# Nanobody variants against a FeoA-like domain protein

The target was a ferrous iron transporter FeoA-like domain-containing protein from Bacillota.

Target sequence: MALTKLGPGKNCRIKKINAGMMATKRLYEMGLNTGSKIKVVKNDIGPVIVSIYGNKIALGRGLAEKIIVVN

Starting nanobody, numbered sequentially along the chain: EVQLVESGGGLVKPGGSLRLSCAASGFTFSIYFMAWFRQAPGKEREFVSAIDSDGGTHYADSVKGRFTISRDNAKNSLYLQMNSLRAEDTAVYYCAASTGGILIVNGTRGLVWGQGTLVTVSS

This is the structural model for those sequences.
Amino acid sequence: MALTKLGPGKNCRIKKINAGMMATKRLYEMGLNTGSKIKVVKNDIGPVIVSIYGNKIALGRGLAEKIIVVN
Amino acid sequence: EVQLVESGGGLVKPGGSLRLSCAASGFTFSIYFMAWFRQAPGKEREFVSAIDSDGGTHYADSVKGRFTISRDNAKNSLYLQMNSLRAEDTAVYYCAASTGGILIVNGTRGLVWGQGTLVTVSS
């Protein structure tokens, strides 16, 4: 399911990233790659905030819709 | 070359309001994640607010409900409306820009910065 479908407090793993090459490269540099465990900190009408390895990362909703996860 | 120029800082009494502006040039403003940070004397620069390319917003808990971030893509401008100002809001306020749809909110790495505008909240 798209990352934008998970509510706050949920943990998930990244299954697939359907973003363009530049956005995908930046996600990988932040440690957000296939198999990564992340926690959804905030998911409302604004950017999706996730936590990974102590970093809090704001993802624009357009990008977050292209990140496929399993929980 | 990317440039960010802040304005609108000044002296205001507690409970007052100010509106900060940030004029951007040298990049396609409409696709950038934009943010405000602030730095009080003797402290680390801290996150205040962010707005993504779709207009979605995020606020630090200390300013939520008092500050409103907005953007005008036609004017390449970012704004911060600050209401109910307190002495602890005294700081240099910085406009910041991040490439792509990604912003680190608990760090300052990878951001392009303006020169800052001073806000002083004092009786």

All structures and binding effects described here were computed rather than measured.

## CDR3 and CDR2 along the target's strands and loops

The first design gave the nanobody asparagine in place of Gly56, arginine in place of Gly101 and aspartate in place of Asn106, and the predicted result was a loss in binding relative to the start. In CDR3, Gly101 had made a backbone hydrogen bond with target Gly60, and Asn106 had bonded to the backbone of target Gly54 and Lys56, while Gly56 in CDR2 only grazed the target. The variant could not be placed reliably, leaving the cause open.

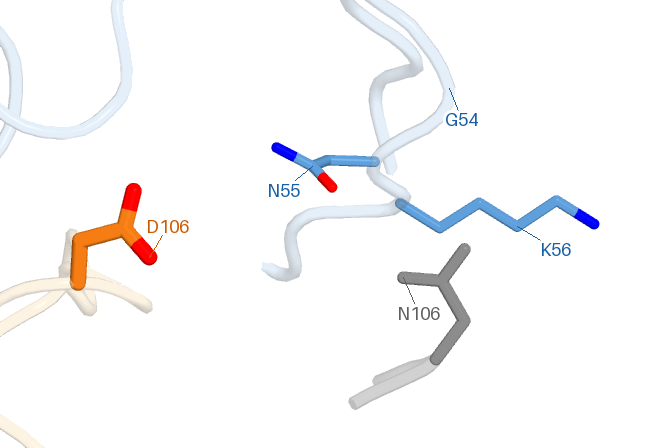
Aspartate (orange) in place of Asn106 (gray), overlaid on the earlier pose beside target Gly54, Asn55 and Lys56 (blue). Dashes in these pictures mark polar contacts in a single prediction; the text follows the consensus of the predictions, so the two can differ.

Arginine in place of Gly101, on its own, was predicted to be highly beneficial and became the running best. It kept the backbone bond to target Gly60 and added packing against that residue, which probably explains the gain. This also suggested that the first design had suffered from one or both of its other mutations.

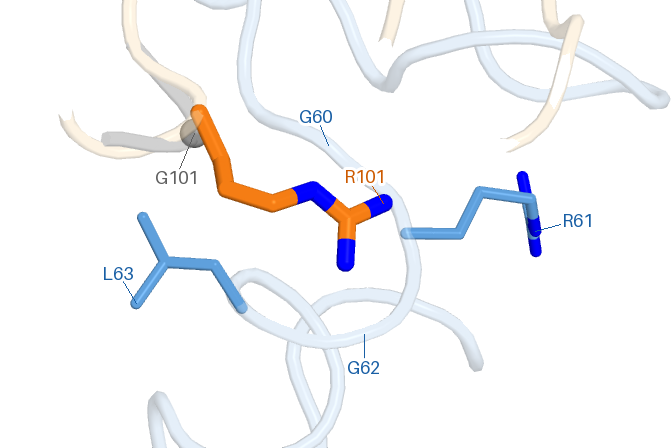
Arginine in place of Gly101, beside target Gly60 to Leu63.

The binder next received asparagine in place of Asp52, glutamine in place of Arg101 and lysine in place of Asn106, and its predicted affinity fell sharply. Asp52 in CDR2 had only brushed target Gly60 and Arg61, whereas the other two residues had hydrogen-bonded to the target's backbone. No dependable complex emerged, and the loss could not be assigned to one mutation.

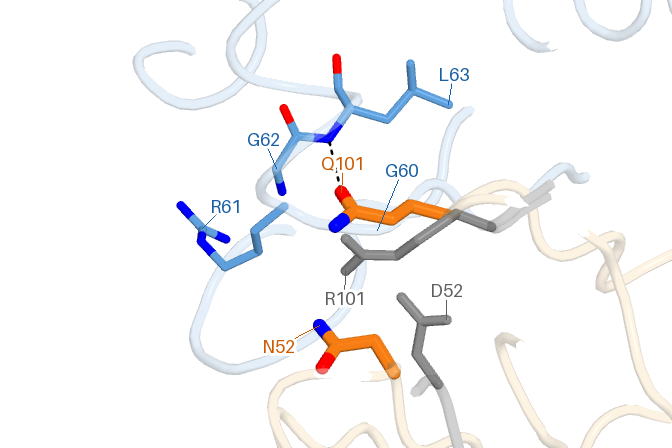
Glutamine in place of Arg101 and asparagine in place of Asp52, near target Gly60 to Leu63.

With alanine in place of Gly56, computed binding showed a loss relative to the running best. Alanine packed against target Gly46 and Pro47, which glycine had hardly reached. However, binder His58 lost a hydrogen bond to target Lys42, and the binder's framework Lys64 came near that same positive charge. A small shift of the binder may have cost more than the packing gained.

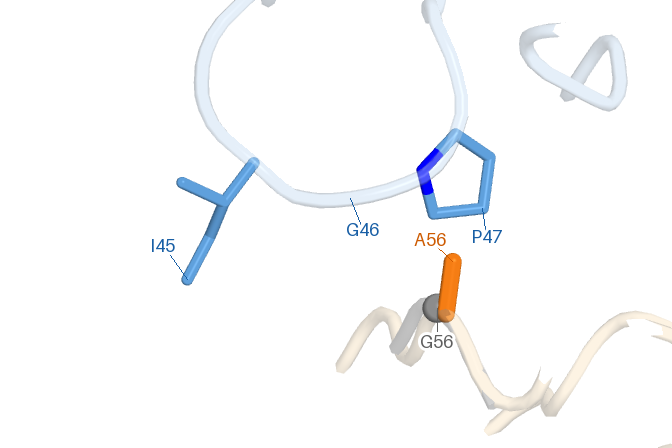
Alanine in place of Gly56, beside target Ile45, Gly46 and Pro47.

## The nonpolar surface around target Ala58

Leucine in place of Phe33, isoleucine in place of Gly100 and tryptophan in place of Leu103 were together predicted to be strongly detrimental. Phe33 in CDR1 had rested on target Pro47 and Ala58, Leu103 had paired its backbone with that alanine, and Gly100 had skimmed target Leu63. The variant's position was uncertain, and any of these changes in bulk could have spoiled the fit.

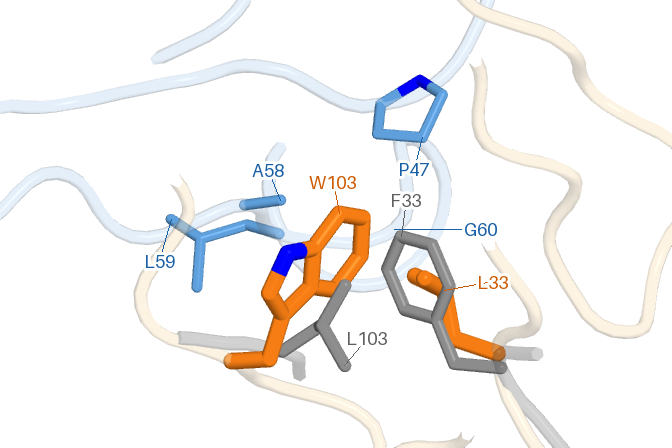
Tryptophan in place of Leu103 and leucine in place of Phe33, near target Pro47 and Ala58 to Gly60.

When the binder took leucine in place of Ile104, its predicted affinity rose greatly, making this the running best. Isoleucine had packed against target Met30, and leucine reached both Met30 and Asn55. The two side chains are equal in size, so the benefit probably came from shape: leucine branches farther from the backbone.

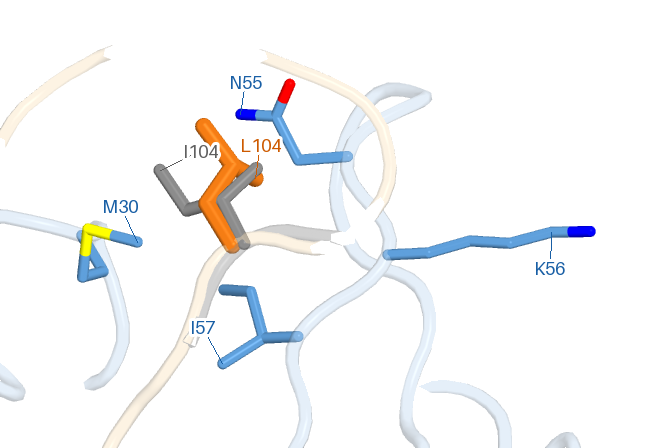
Leucine in place of Ile104, with target Met30 and Asn55 to Ile57.

For leucine in place of Thr57, glycine in place of Thr99 and isoleucine in place of Val105, modelled binding showed a gain over the running best, and all three were carried forward. Binder residue 57 stayed at the fringe of the interface, and residue 99 kept its backbone bond to target Arg26. Ile105 retained valine's backbone pairing and packing with target Lys56 while also reaching target Ile49 and Ala58. That wider nonpolar contact is a plausible source of the gain, although no design isolated it.

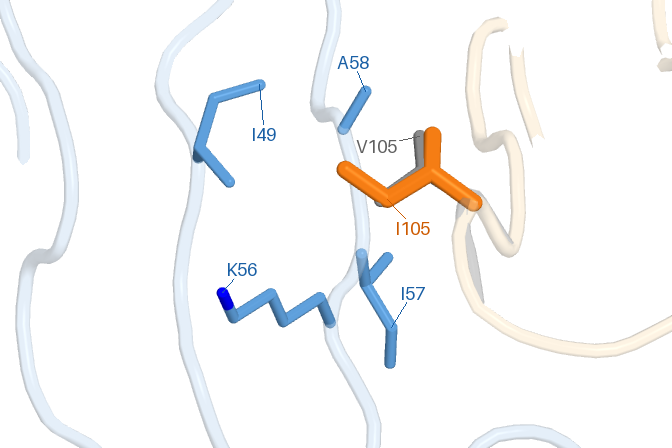
Isoleucine in place of Val105, with target Ile49 and Lys56 to Ala58.

## Polar contacts at target Lys42 and Lys56

Arginine in place of His58 was predicted to be roughly neutral and was not kept. This CDR2 histidine had hydrogen-bonded to target Lys42 and lain against Ile49. Arginine packed on target Lys42, Pro47 and Ile49, bonded to the Pro47 backbone and formed a salt bridge with target Asp44, while binder Asp61 gained one with Lys42. It also put a positive charge beside that lysine, which may have offset the additions.

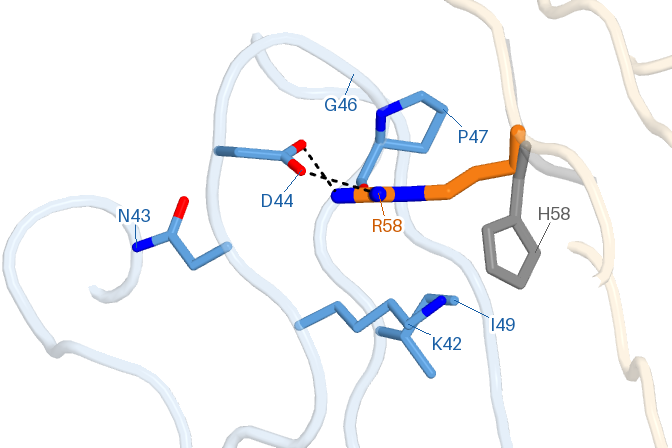
Arginine in place of His58, among target Lys42, Asp44, Pro47 and Ile49.

The binder was then modified with arginine in place of Asn106, and its expected affinity dropped steeply. Asparagine had bonded to the backbone of target Gly54 and Lys56 and nestled against Asn55 and Lys56. Arginine made only a backbone-to-backbone bond with Lys56. A short amide seems to suit this stretch of exposed backbone much better than a long, charged side chain.

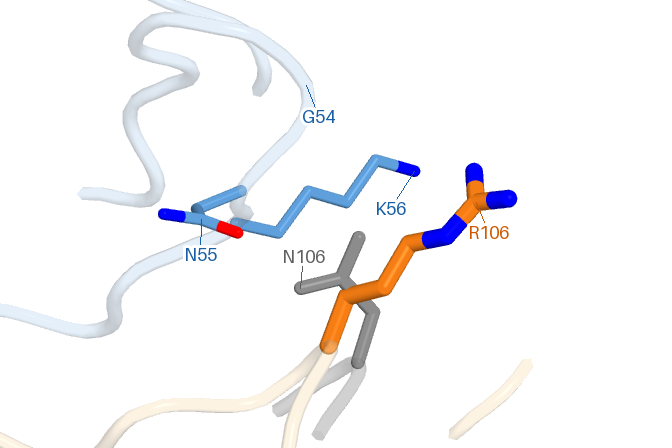
Arginine in place of Asn106, beside target Gly54, Asn55 and Lys56.

## Between target Pro47 and Gly60

Tryptophan in place of Leu103 was examined alone, and the result was a large loss in predicted binding. Leucine's backbone had paired with target Ala58, and the variant had no reliable placement. Tryptophan can make the same backbone bond, so its bulky ring may have kept the two chains apart.

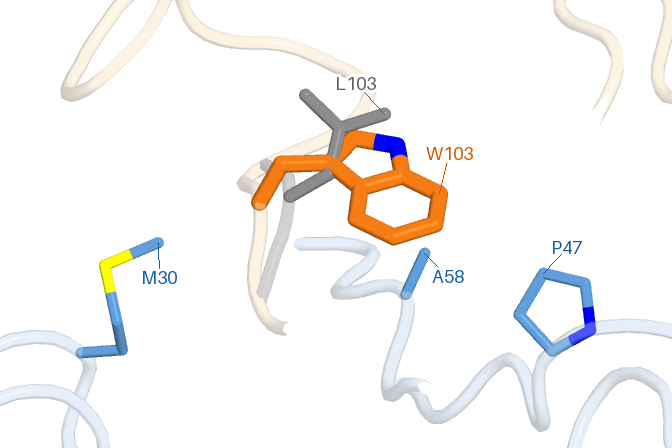
Tryptophan in place of Leu103, with target Met30, Pro47 and Ala58.

Combining lysine in place of Phe33, asparagine in place of Asp52 and tyrosine in place of Gly110 was highly detrimental to computed binding. Phe33 had covered target Pro47 and Ala58, while Asp52 and Gly110 had made only glancing contact with target Gly60 and Arg26, respectively. A charge would probably sit poorly on that nonpolar patch, but the mutations were not separated and the complex could not be modelled with confidence.

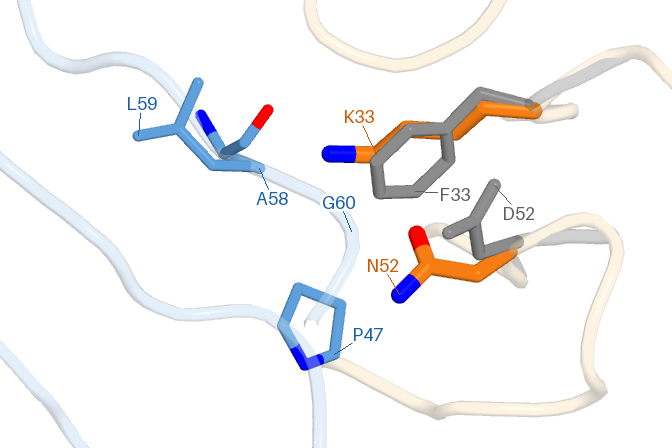
Lysine in place of Phe33 and asparagine in place of Asp52, overlaid on the earlier pose near target Pro47 and Ala58 to Gly60.

With lysine in place of Asp52 as the only mutation, predicted affinity fell sharply. Aspartate had scarcely touched target Gly60, and the variant gave no trustworthy structure, so the contacts did not explain the loss. Repulsion from nearby target Arg61 is one possibility.

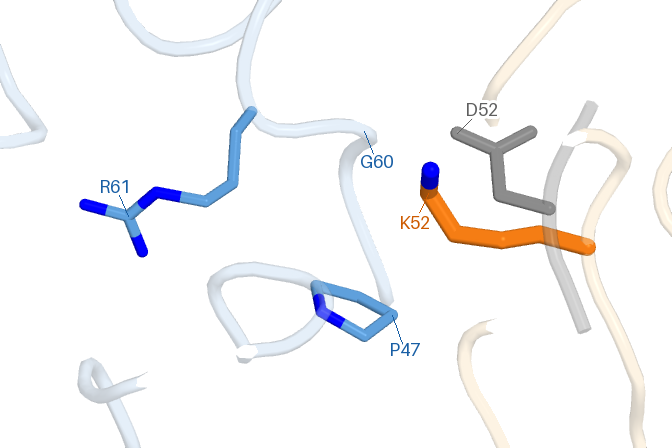
Lysine in place of Asp52, near target Pro47, Gly60 and Arg61.

For alanine in place of Phe33, the predicted result was a large loss relative to the running best. No convincing bound arrangement was found. A methyl group cannot span target Pro47 and Ala58 as the ring did, suggesting that this packing helped seat the nanobody.

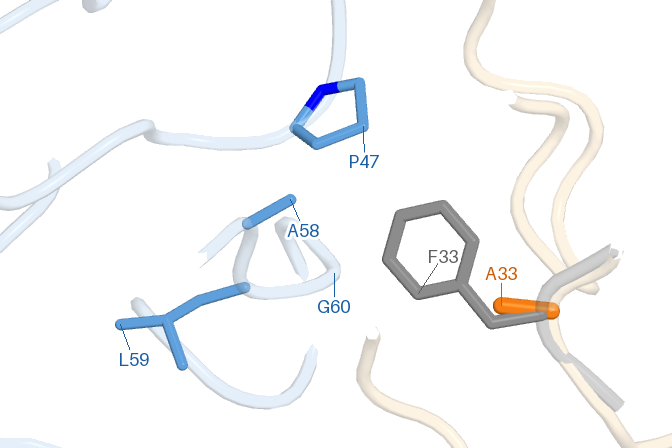
Alanine in place of Phe33, overlaid on the earlier pose near target Pro47 and Ala58 to Gly60.

## CDR3 from target Asn55 to Arg26

Tyrosine in place of Phe33, phenylalanine in place of Leu104 and aspartate in place of Asn106 were jointly predicted to be very detrimental. They added a hydroxyl to the ring facing target Pro47 and Ala58, bulk beside target Asn55, and a negative charge where an amide had bonded to the target's backbone. Aspartate lacks asparagine's side-chain hydrogen-bond donor, which may have mattered, but the binding mode was unresolved and no single mutation could be blamed.

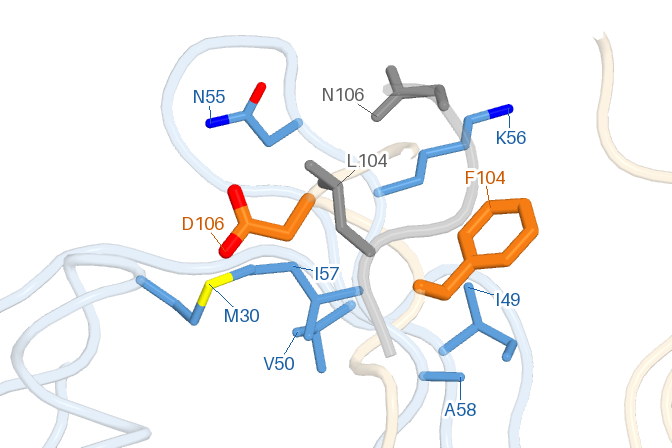
Aspartate in place of Asn106 and phenylalanine in place of Leu104, overlaid on the earlier pose near target Met30, Ile49 and Asn55 to Ala58.

Given methionine in place of Ile105, the binder held about steady in predicted affinity, and isoleucine was retained. Methionine made the same backbone bond and the same packing against target Ile49, Lys56 and Ala58, while binder His58 gained packing on target Lys42. The site appeared to accept either nonpolar shape.

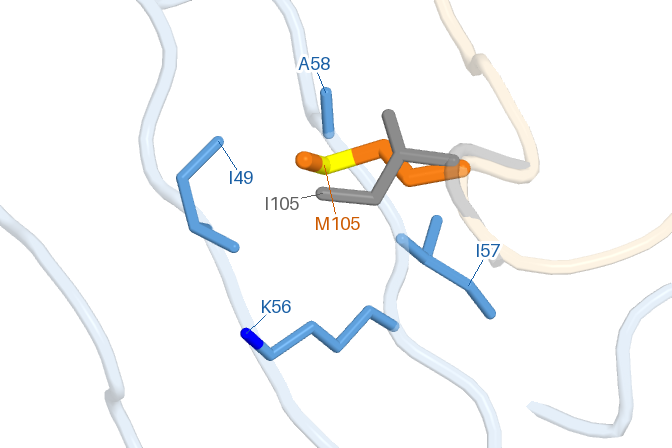
Methionine in place of Ile105, with target Ile49 and Lys56 to Ala58.

With serine in place of Gly99, modelled binding was about level with the running best, so glycine stayed. Serine kept the backbone bond to target Arg26 and added one through its hydroxyl. The extra bond may have been worth little because water competes for both partners.

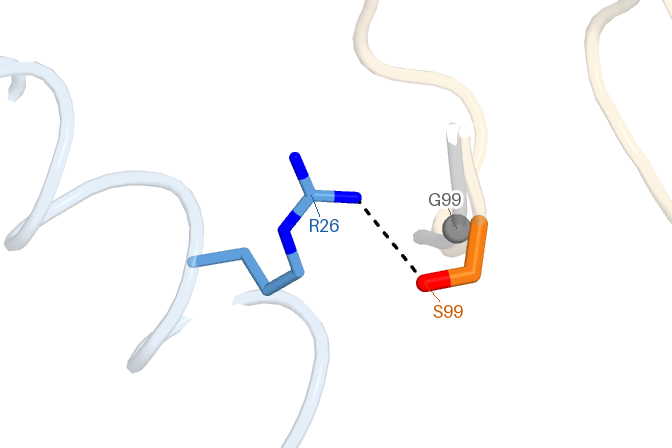
Serine in place of Gly99, beside target Arg26.

## The whole interface

The best design overall differed from the start by Leu57, Gly99, Arg101, Leu104 and Ile105. It was predicted to bind far better, and its interface was modelled with confidence.

Final sequence: EVQLVESGGGLVKPGGSLRLSCAASGFTFSIYFMAWFRQAPGKEREFVSAIDSDGGLHYADSVKGRFTISRDNAKNSLYLQMNSLRAEDTAVYYCAASGGRILLINGTRGLVWGQGTLVTVSS

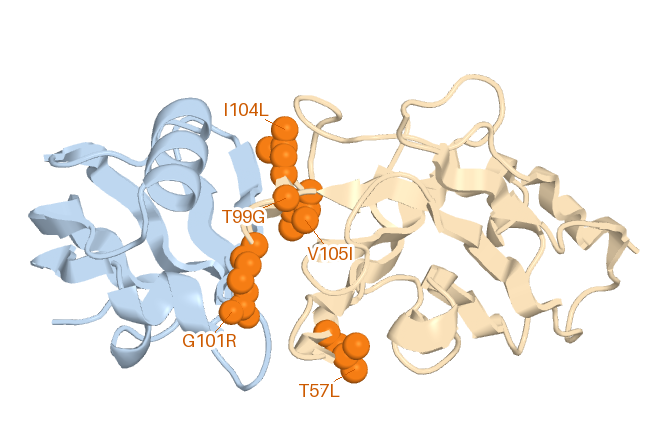
The final complex, with the target pale blue, the binder pale orange and side chains that differ from the start as orange spheres.

The predictions favored a CDR3 that paired backbone to backbone with the target, joining binder residues 101, 103 and 105 to target Gly60, Ala58 and Lys56. Along that stretch they preferred arginine to glycine at 101, leucine to isoleucine at 104, and the short, neutral amide of asparagine at 106. Isoleucine and methionine served about equally at 105. Binder Ile102, never varied, supplied packing against target Arg26, Leu27, Leu59 and Leu63. Outside CDR3, the favored residues were an aromatic phenylalanine at 33 over target Pro47 and Ala58, aspartate at 52 and glycine at 56.

The binder mutations to avoid, each predicted to weaken binding on its own, were alanine at 33 or 56, lysine at 52, tryptophan at 103 and arginine at 106. Extra polar contacts from positions 58 and 99 brought no clear benefit, so the predictions mainly favored side chains that packed closely while leaving the backbone pairing intact.